Designing a minibinder against the bacterial ribonuclease VapC

Target, ribonuclease VapC: MILLDTSVWINLFKRNTHFMLKEENLPVVVTCPIVIQEVLQGIKDDHTHSKIRTSMTSFPCLDVNIPLERFIQAAALYRLARKKGLTIRSSSDCLIAAIAIHHAVPVMHIDRDFDILSKISALEILKKF

Starting binder: MSKKYRKFAEVWNRINDPSPEEIEKHWKSPLELYRIIVGEGSGEPVEFDEEFLEEFRRRRGRR

Nothing here was measured in an assay; all structures and effects on binding are a model's predictions.

1. The first variant swaps I to V at binder position 37, where the isoleucine of helix 2 rests on target L12 and F13 and its backbone hydrogen-bonds to R15. With this swap, the modelled complex seems more loosely bound, and the starting design remains the parent, the best design so far. No reliable pose emerges, so it is only an inference that valine is too short for this hydrophobic patch.

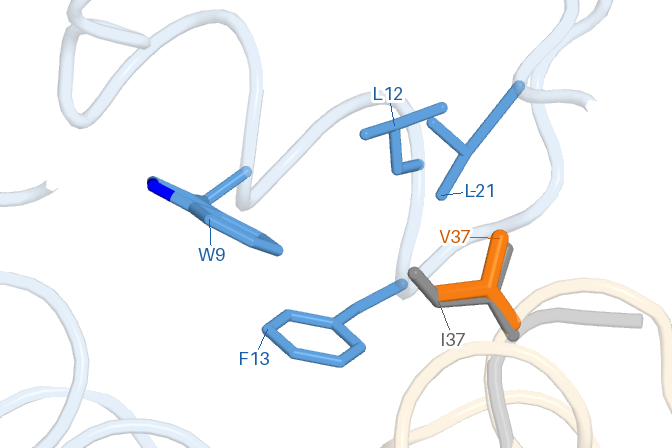
I to V at position 37, with the old side chain gray, the new one orange, and target W9, L12, F13 and L21 blue. Dashes in these pictures mark polar contacts in a single prediction; some don't hold up in repeat predictions, and the text doesn't count them.

2. I to V at position 37 returns alongside R to K at position 60, whose arginine in helix 3 forms salt bridges with target D5, E38, D93 and D111. Assessed with both swaps, the binder is predicted to underperform the parent. Its placement is again uncertain, and since the valine alone already does worse, the lysine cannot be judged.

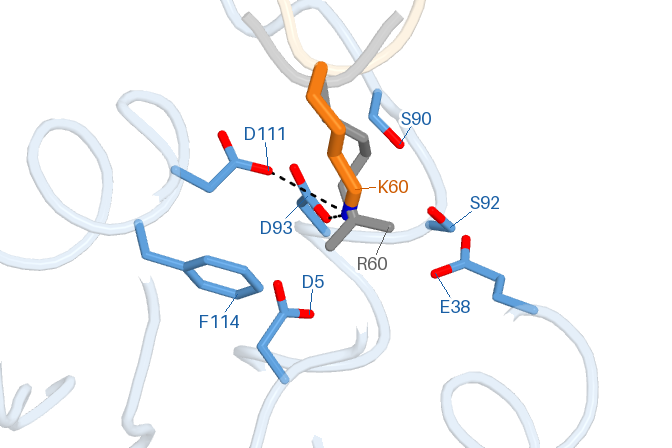
R to K at position 60, beside target D5, E38, D93 and D111.

3. The swap is E to L at position 47, in the loop between helices 2 and 3. The glutamate lies against target K44, holding it through a salt bridge and a backbone hydrogen bond. The prediction flags this variant as probably looser than the parent. It gives no dependable pose, but losing the charge pair is a plausible cause.

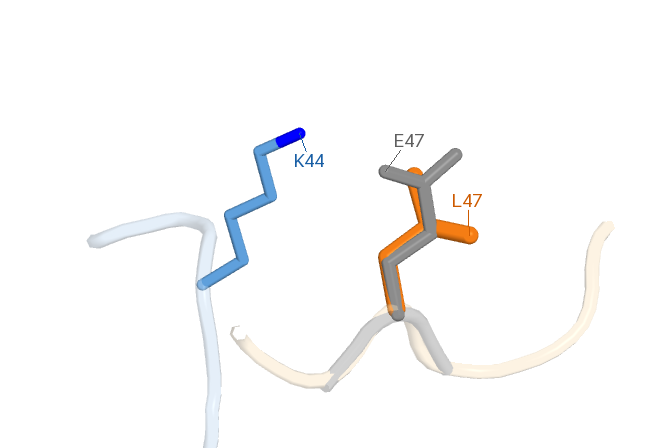
E to L at position 47, beside target K44.

4. This variant combines K to P at position 4, W to Y at position 12 and Y to F at position 34. In helix 1, the lysine pairs with target E23 and the tryptophan rests on P60; in helix 2, the tyrosine covers target L21, K22, E23 and L26. With these swaps, the computed complex seems less tightly bound. Its geometry is unresolved. Proline may disturb helix 1, though no swap is tested alone.

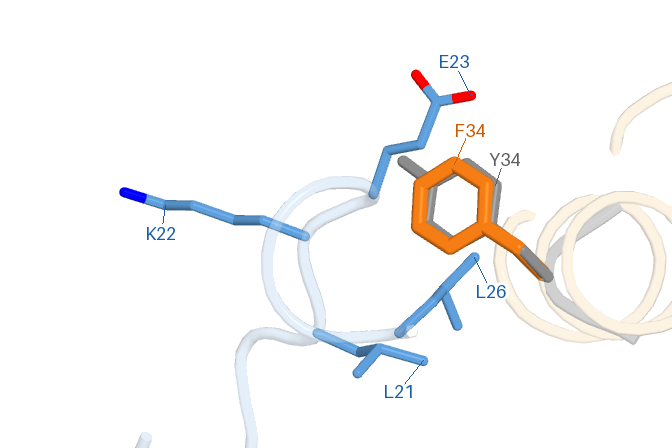
Y to F at position 34, among target L21, K22, E23 and L26.

5. Y to F at position 34 now accompanies I to V at position 15, where the isoleucine of helix 1 touches target M1 and L62. On assessment, the binder is predicted to outperform the parent by a wide margin, and it becomes the new parent. Binder V15 settles on target P60, C61 and L62, binder F34 keeps the tyrosine's neighbours, and binder S29 gains a hydrogen bond to the backbone of target S58. The smaller side chains may let both helices seat better, but the credit cannot be divided.

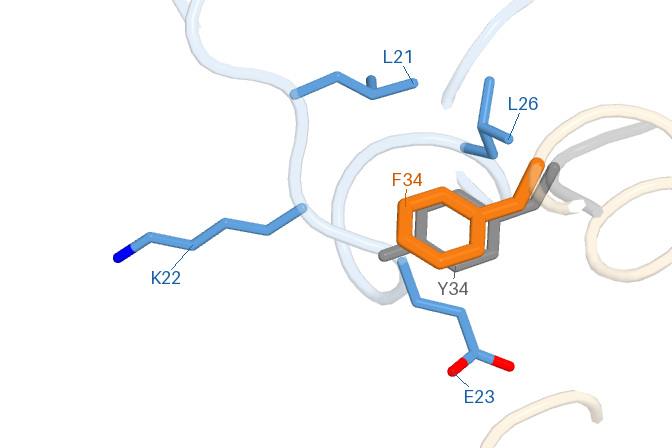
Y to F at position 34, facing target L21, K22, E23 and L26.

6. Next comes P to V at position 30, where the proline of helix 2 meets target L26, P27 and F59. The model flags the variant as probably tighter than the parent, and the swap is carried forward. The valine lies against target L26, S58 and F59, while the contacts of helix 1 rearrange. It stays hydrophobic and restores a backbone NH, which may help helix 2 fit this surface.

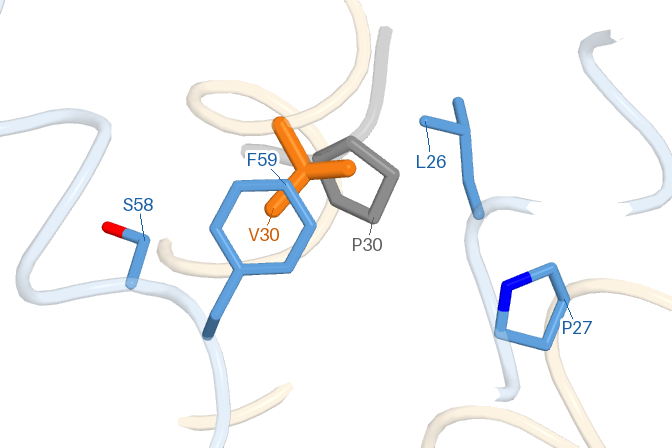
P to V at position 30, near target L26, P27, S58 and F59.

7. The swaps are V to M at position 38, F to H at position 52 and R to S at position 59. The valine and arginine only graze the target, whereas the phenylalanine in helix 3 sits on target I10, E38, Q41 and G42. With these changes, the predicted complex seems looser. Histidine retains only target Q41 and G42, methionine stays marginal, and serine finds no lasting partner. The smaller, more polar ring is a likely contributor.

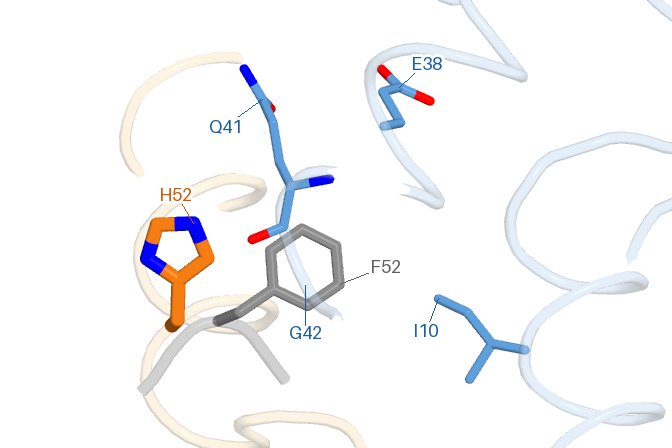
F to H at position 52, with target I10, E38, Q41 and G42.

8. This variant carries K to N at position 4, V to Q at position 46 and F to A at position 48. The lysine pairs with target E23, and both loop residues press on target F13 and I43, among others. Assessed together, the swaps give a binder expected to underperform the parent. Asparagine hydrogen-bonds to target E23, but the pose shifts and the loop loses its backbone bonds to target F13, G42 and K44. Its hydrophobic side chains probably hold that backbone in register.

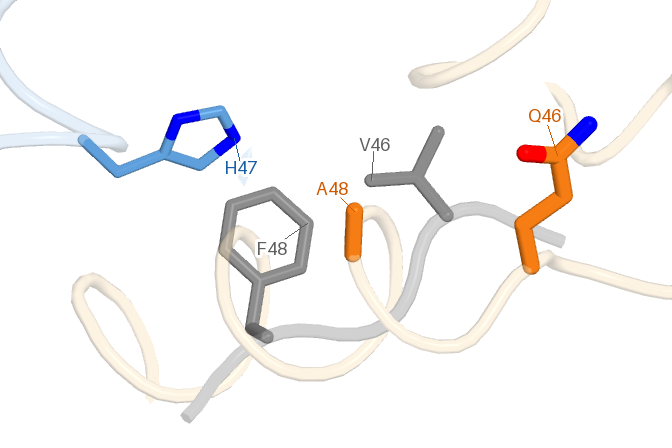
F to A at position 48 and V to Q at position 46, with target H47 and the old binder laid onto the new pose.

9. S to L at position 29 joins V to I at position 38 and E to R at position 44. The serine and glutamate make backbone hydrogen bonds to target S55 and R15 respectively, and the valine brushes target L21. The prediction marks the variant as probably indistinguishable from the parent, which stays. Leucine trades the hydrogen bond for contact with target T54, S55 and S58, isoleucine remains peripheral, and arginine keeps the backbone bond, so the net change seems small.

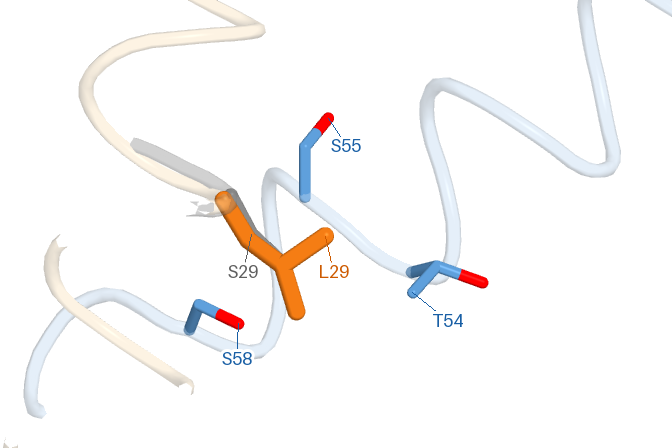
S to L at position 29, beside target T54, S55 and S58.

10. S to N at position 29 alone replaces the helix 2 serine that bonds to target S55. With asparagine there, the modelled complex seems just as tightly bound, and the parent is retained. The backbone bond survives and a hydrogen bond to target S58 appears, perhaps worth little more than the bonds to water it replaces.

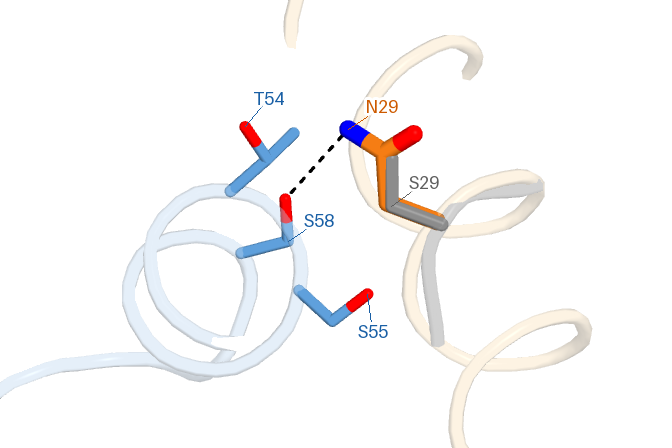
S to N at position 29, beside target T54, S55 and S58.

11. S to N at position 29 recurs with W to Y at position 12 and S to G at position 42. The tryptophan lies along target S58, F59 and P60 and bonds to the S58 backbone; the loop serine at 42 has no regular partner. Once assessed, this binder is predicted to outperform the parent and replaces it. Tyrosine hydrogen-bonds to the backbone of both target S58 and F59, and asparagine engages target S58. As asparagine alone is neutral, the gain probably involves the tyrosine hydroxyl, a more flexible loop, or the combination.

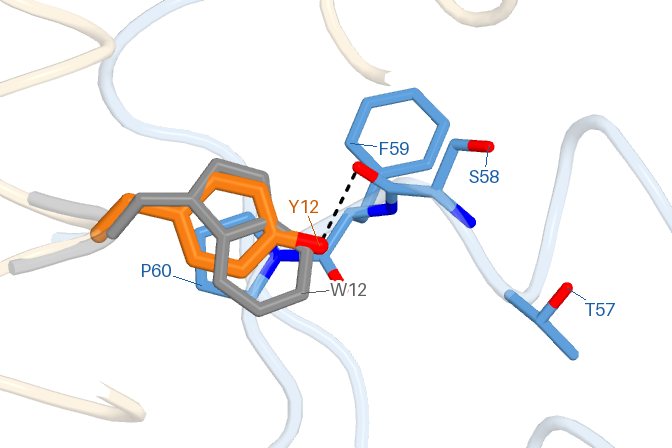
W to Y at position 12, along target T57, S58, F59 and P60.

12. The swaps are V to D at position 11, V to L at position 15 and G to Q at position 43. Together the valines cover target M1, P60, C61 and L62, while the glycine backbone bonds to target R15. The model flags this variant as probably far looser than the parent. Glutamine keeps that bond, but aspartate and leucine both leave target P60, and binder Y12 loses its bond to target F59. Charge and extra bulk may each fit this nonpolar patch poorly.

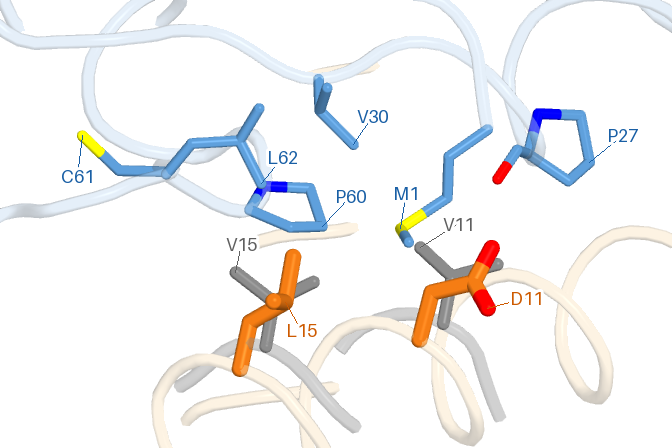
V to L at position 15 and V to D at position 11, near target M1, P60, C61 and L62.

13. V to A at position 46 is paired with F to L at position 52. The valine nestles among target F13, I43 and T48, and the phenylalanine against target I10, Q41 and G42. With both swaps, the computed complex seems much more loosely bound. Alanine holds only target F13, backbone bond included, and leucine makes no persistent contact. Lost hydrophobic packing at both sites is the likely cost.

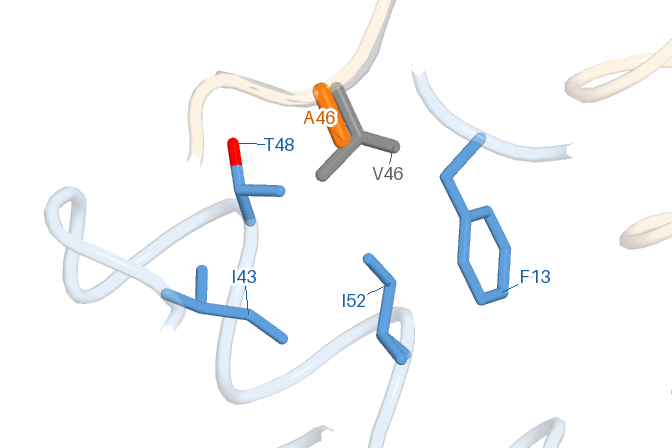
V to A at position 46, among target F13, I43, T48 and I52.

14. This variant has I to F at position 36 and E to L at position 47. The isoleucine in helix 2 touches target I52 and bonds through its backbone to R15; the glutamate pairs with target K44. Assessed as a pair, the swaps are predicted to leave the binder behind the parent. Phenylalanine loses target I52, and leucine gives up both the salt bridge and the backbone bond to target K44. Together with variant 3, this suggests the glutamate matters.

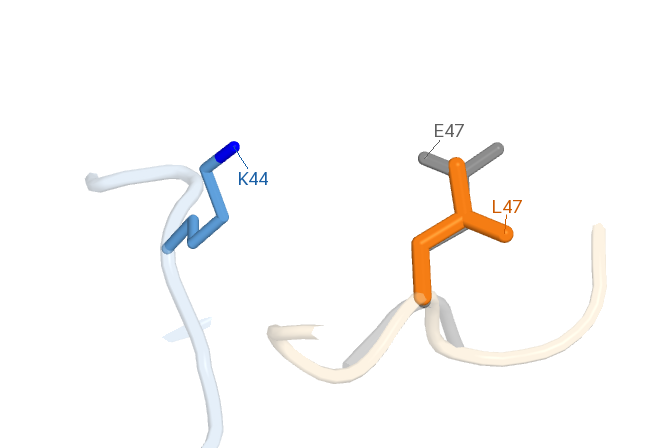
E to L at position 47, next to target K44.

15. V to T at position 38 comes with F to W at position 52 and R to K at position 60. The valine is at the fringe, the phenylalanine rests on target I10, Q41 and G42, and the arginine occupies the target's acidic cluster. The variant is flagged as probably indistinguishable from the parent in predicted binding, and is not kept. Tryptophan preserves the ring's contacts and adds target E38, while lysine keeps the salt bridges. A large aromatic ring and a positive charge appear to suffice.

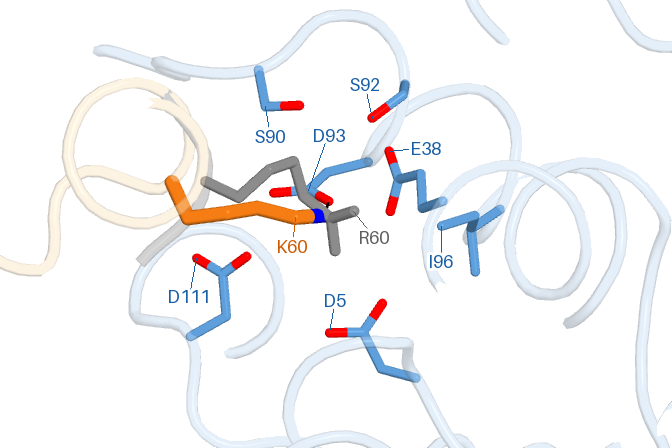
R to K at position 60, among target D5, E38, D93 and D111.

16. K to I at position 4 replaces a lysine that leans on target E23 and E24 and forms a salt bridge with the former. With isoleucine, the modelled complex seems as tightly bound as before, and the parent stands. The new side chain touches target E23, E24 and P27, and this packing may offset the lost charge pair.

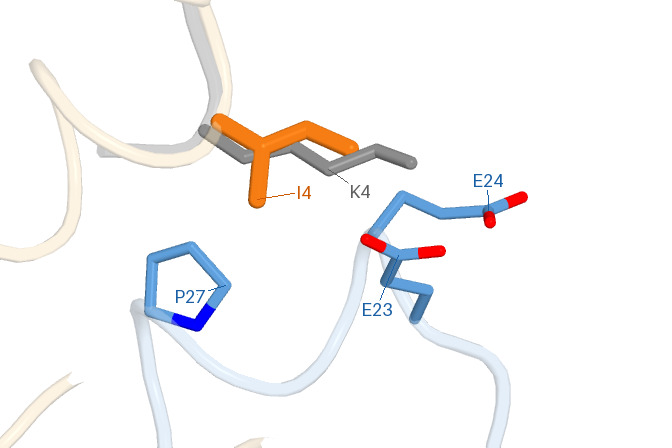
K to I at position 4, near target E23, E24 and P27.

17. R to M at position 63 changes the binder's C-terminal residue, which has no settled contact with the target. Assessed in the model, the binder performs like the parent, which is retained. Methionine is equally unattached, so this position probably contributes little.

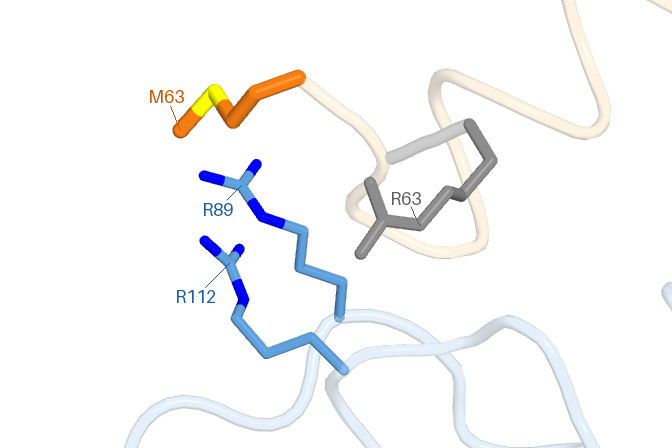
R to M at position 63, with target R89 and R112 and the old binder laid onto the new pose.

18. The swaps are L to Y at position 33 and R to Q at position 60. The leucine in helix 2 sits among target W9, F13, S55 and F59, and the arginine bridges target D5, E38, D93 and D111. The prediction flags the variant as probably much looser than the parent. Tyrosine keeps the same neighbours, while glutamine hydrogen-bonds to the backbone of target I110 and R112 but forms no salt bridges. The missing charge is a likely cause, though helix 2 also loses hydrogen bonds, possibly through crowding by tyrosine.

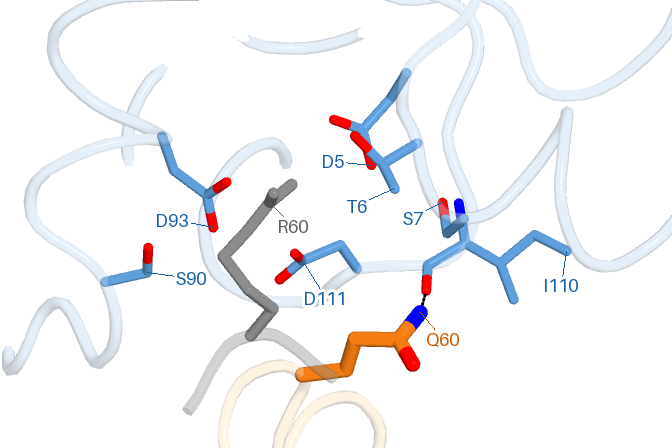
R to Q at position 60, near target D5, D93, I110 and D111.

19. R to Y at position 60 is combined with R to D at position 62, replacing the arginine in the acidic cluster and one that skims target R89 and R112. With these swaps, the predicted complex seems more loosely bound. Tyrosine rests on target S7 and D111, and aspartate has no stable partner. Binder R59 gains hydrogen bonds to target S90 and S92, apparently too little to replace the salt bridges.

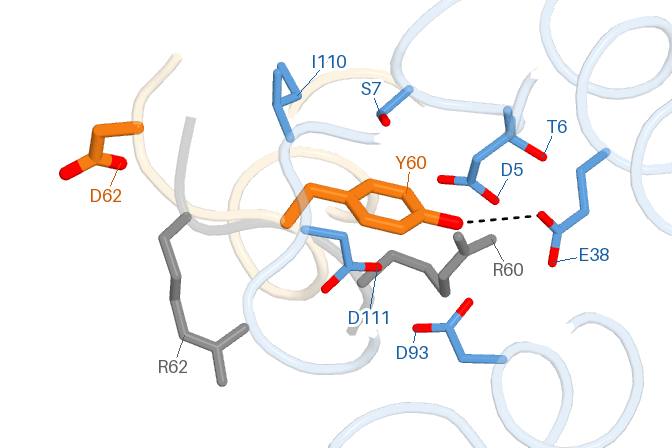
R to Y at position 60 and R to D at position 62, with target D5, S7, E38, D93 and D111 and the old binder laid onto the new pose.

The best design overall is variant 11, predicted to bind far better than the start. It carries I to V at position 15, Y to F at position 34, P to V at position 30, W to Y at position 12, S to N at position 29 and S to G at position 42.

Final binder: MSKKYRKFAEVYNRVNDPSPEEIEKHWKNVLELFRIIVGEGGGEPVEFDEEFLEEFRRRRGRR

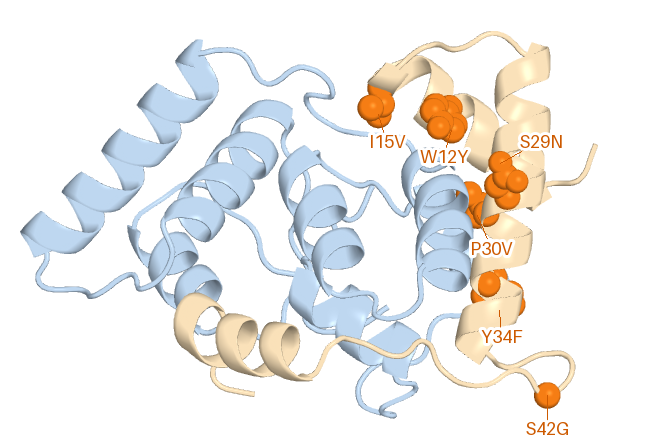
The whole final complex, with the target pale blue, the binder pale orange, and side chains that differ from the start as orange spheres.

Against VapC, the predictions favor a close, uncharged fit along target S58 to L62: compact valines at binder positions 11, 15 and 30, and a tyrosine at 12 that can reach the target backbone. Hydrophobic binder residues L33, F34 and I37 cover target W9, F13, L21 and L26. In the loop, the predictions favor hydrophobic anchors at binder positions 46 and 48, flanking a glutamate that pairs with target K44. In helix 3, they favor a large aromatic ring at 52 and a positive charge, arginine or lysine, at 60 to meet target D5, E38, D93 and D111.

Binder positions 29, 38, 44 and 63 appear tolerant, and position 4 accepts isoleucine. Although many swaps are seen only in combination, the predictions argue against shrinking the side chains at binder positions 37, 46, 48 and 52, placing a charge at 11 or more bulk at 15, and removing the charge at 47 or 60.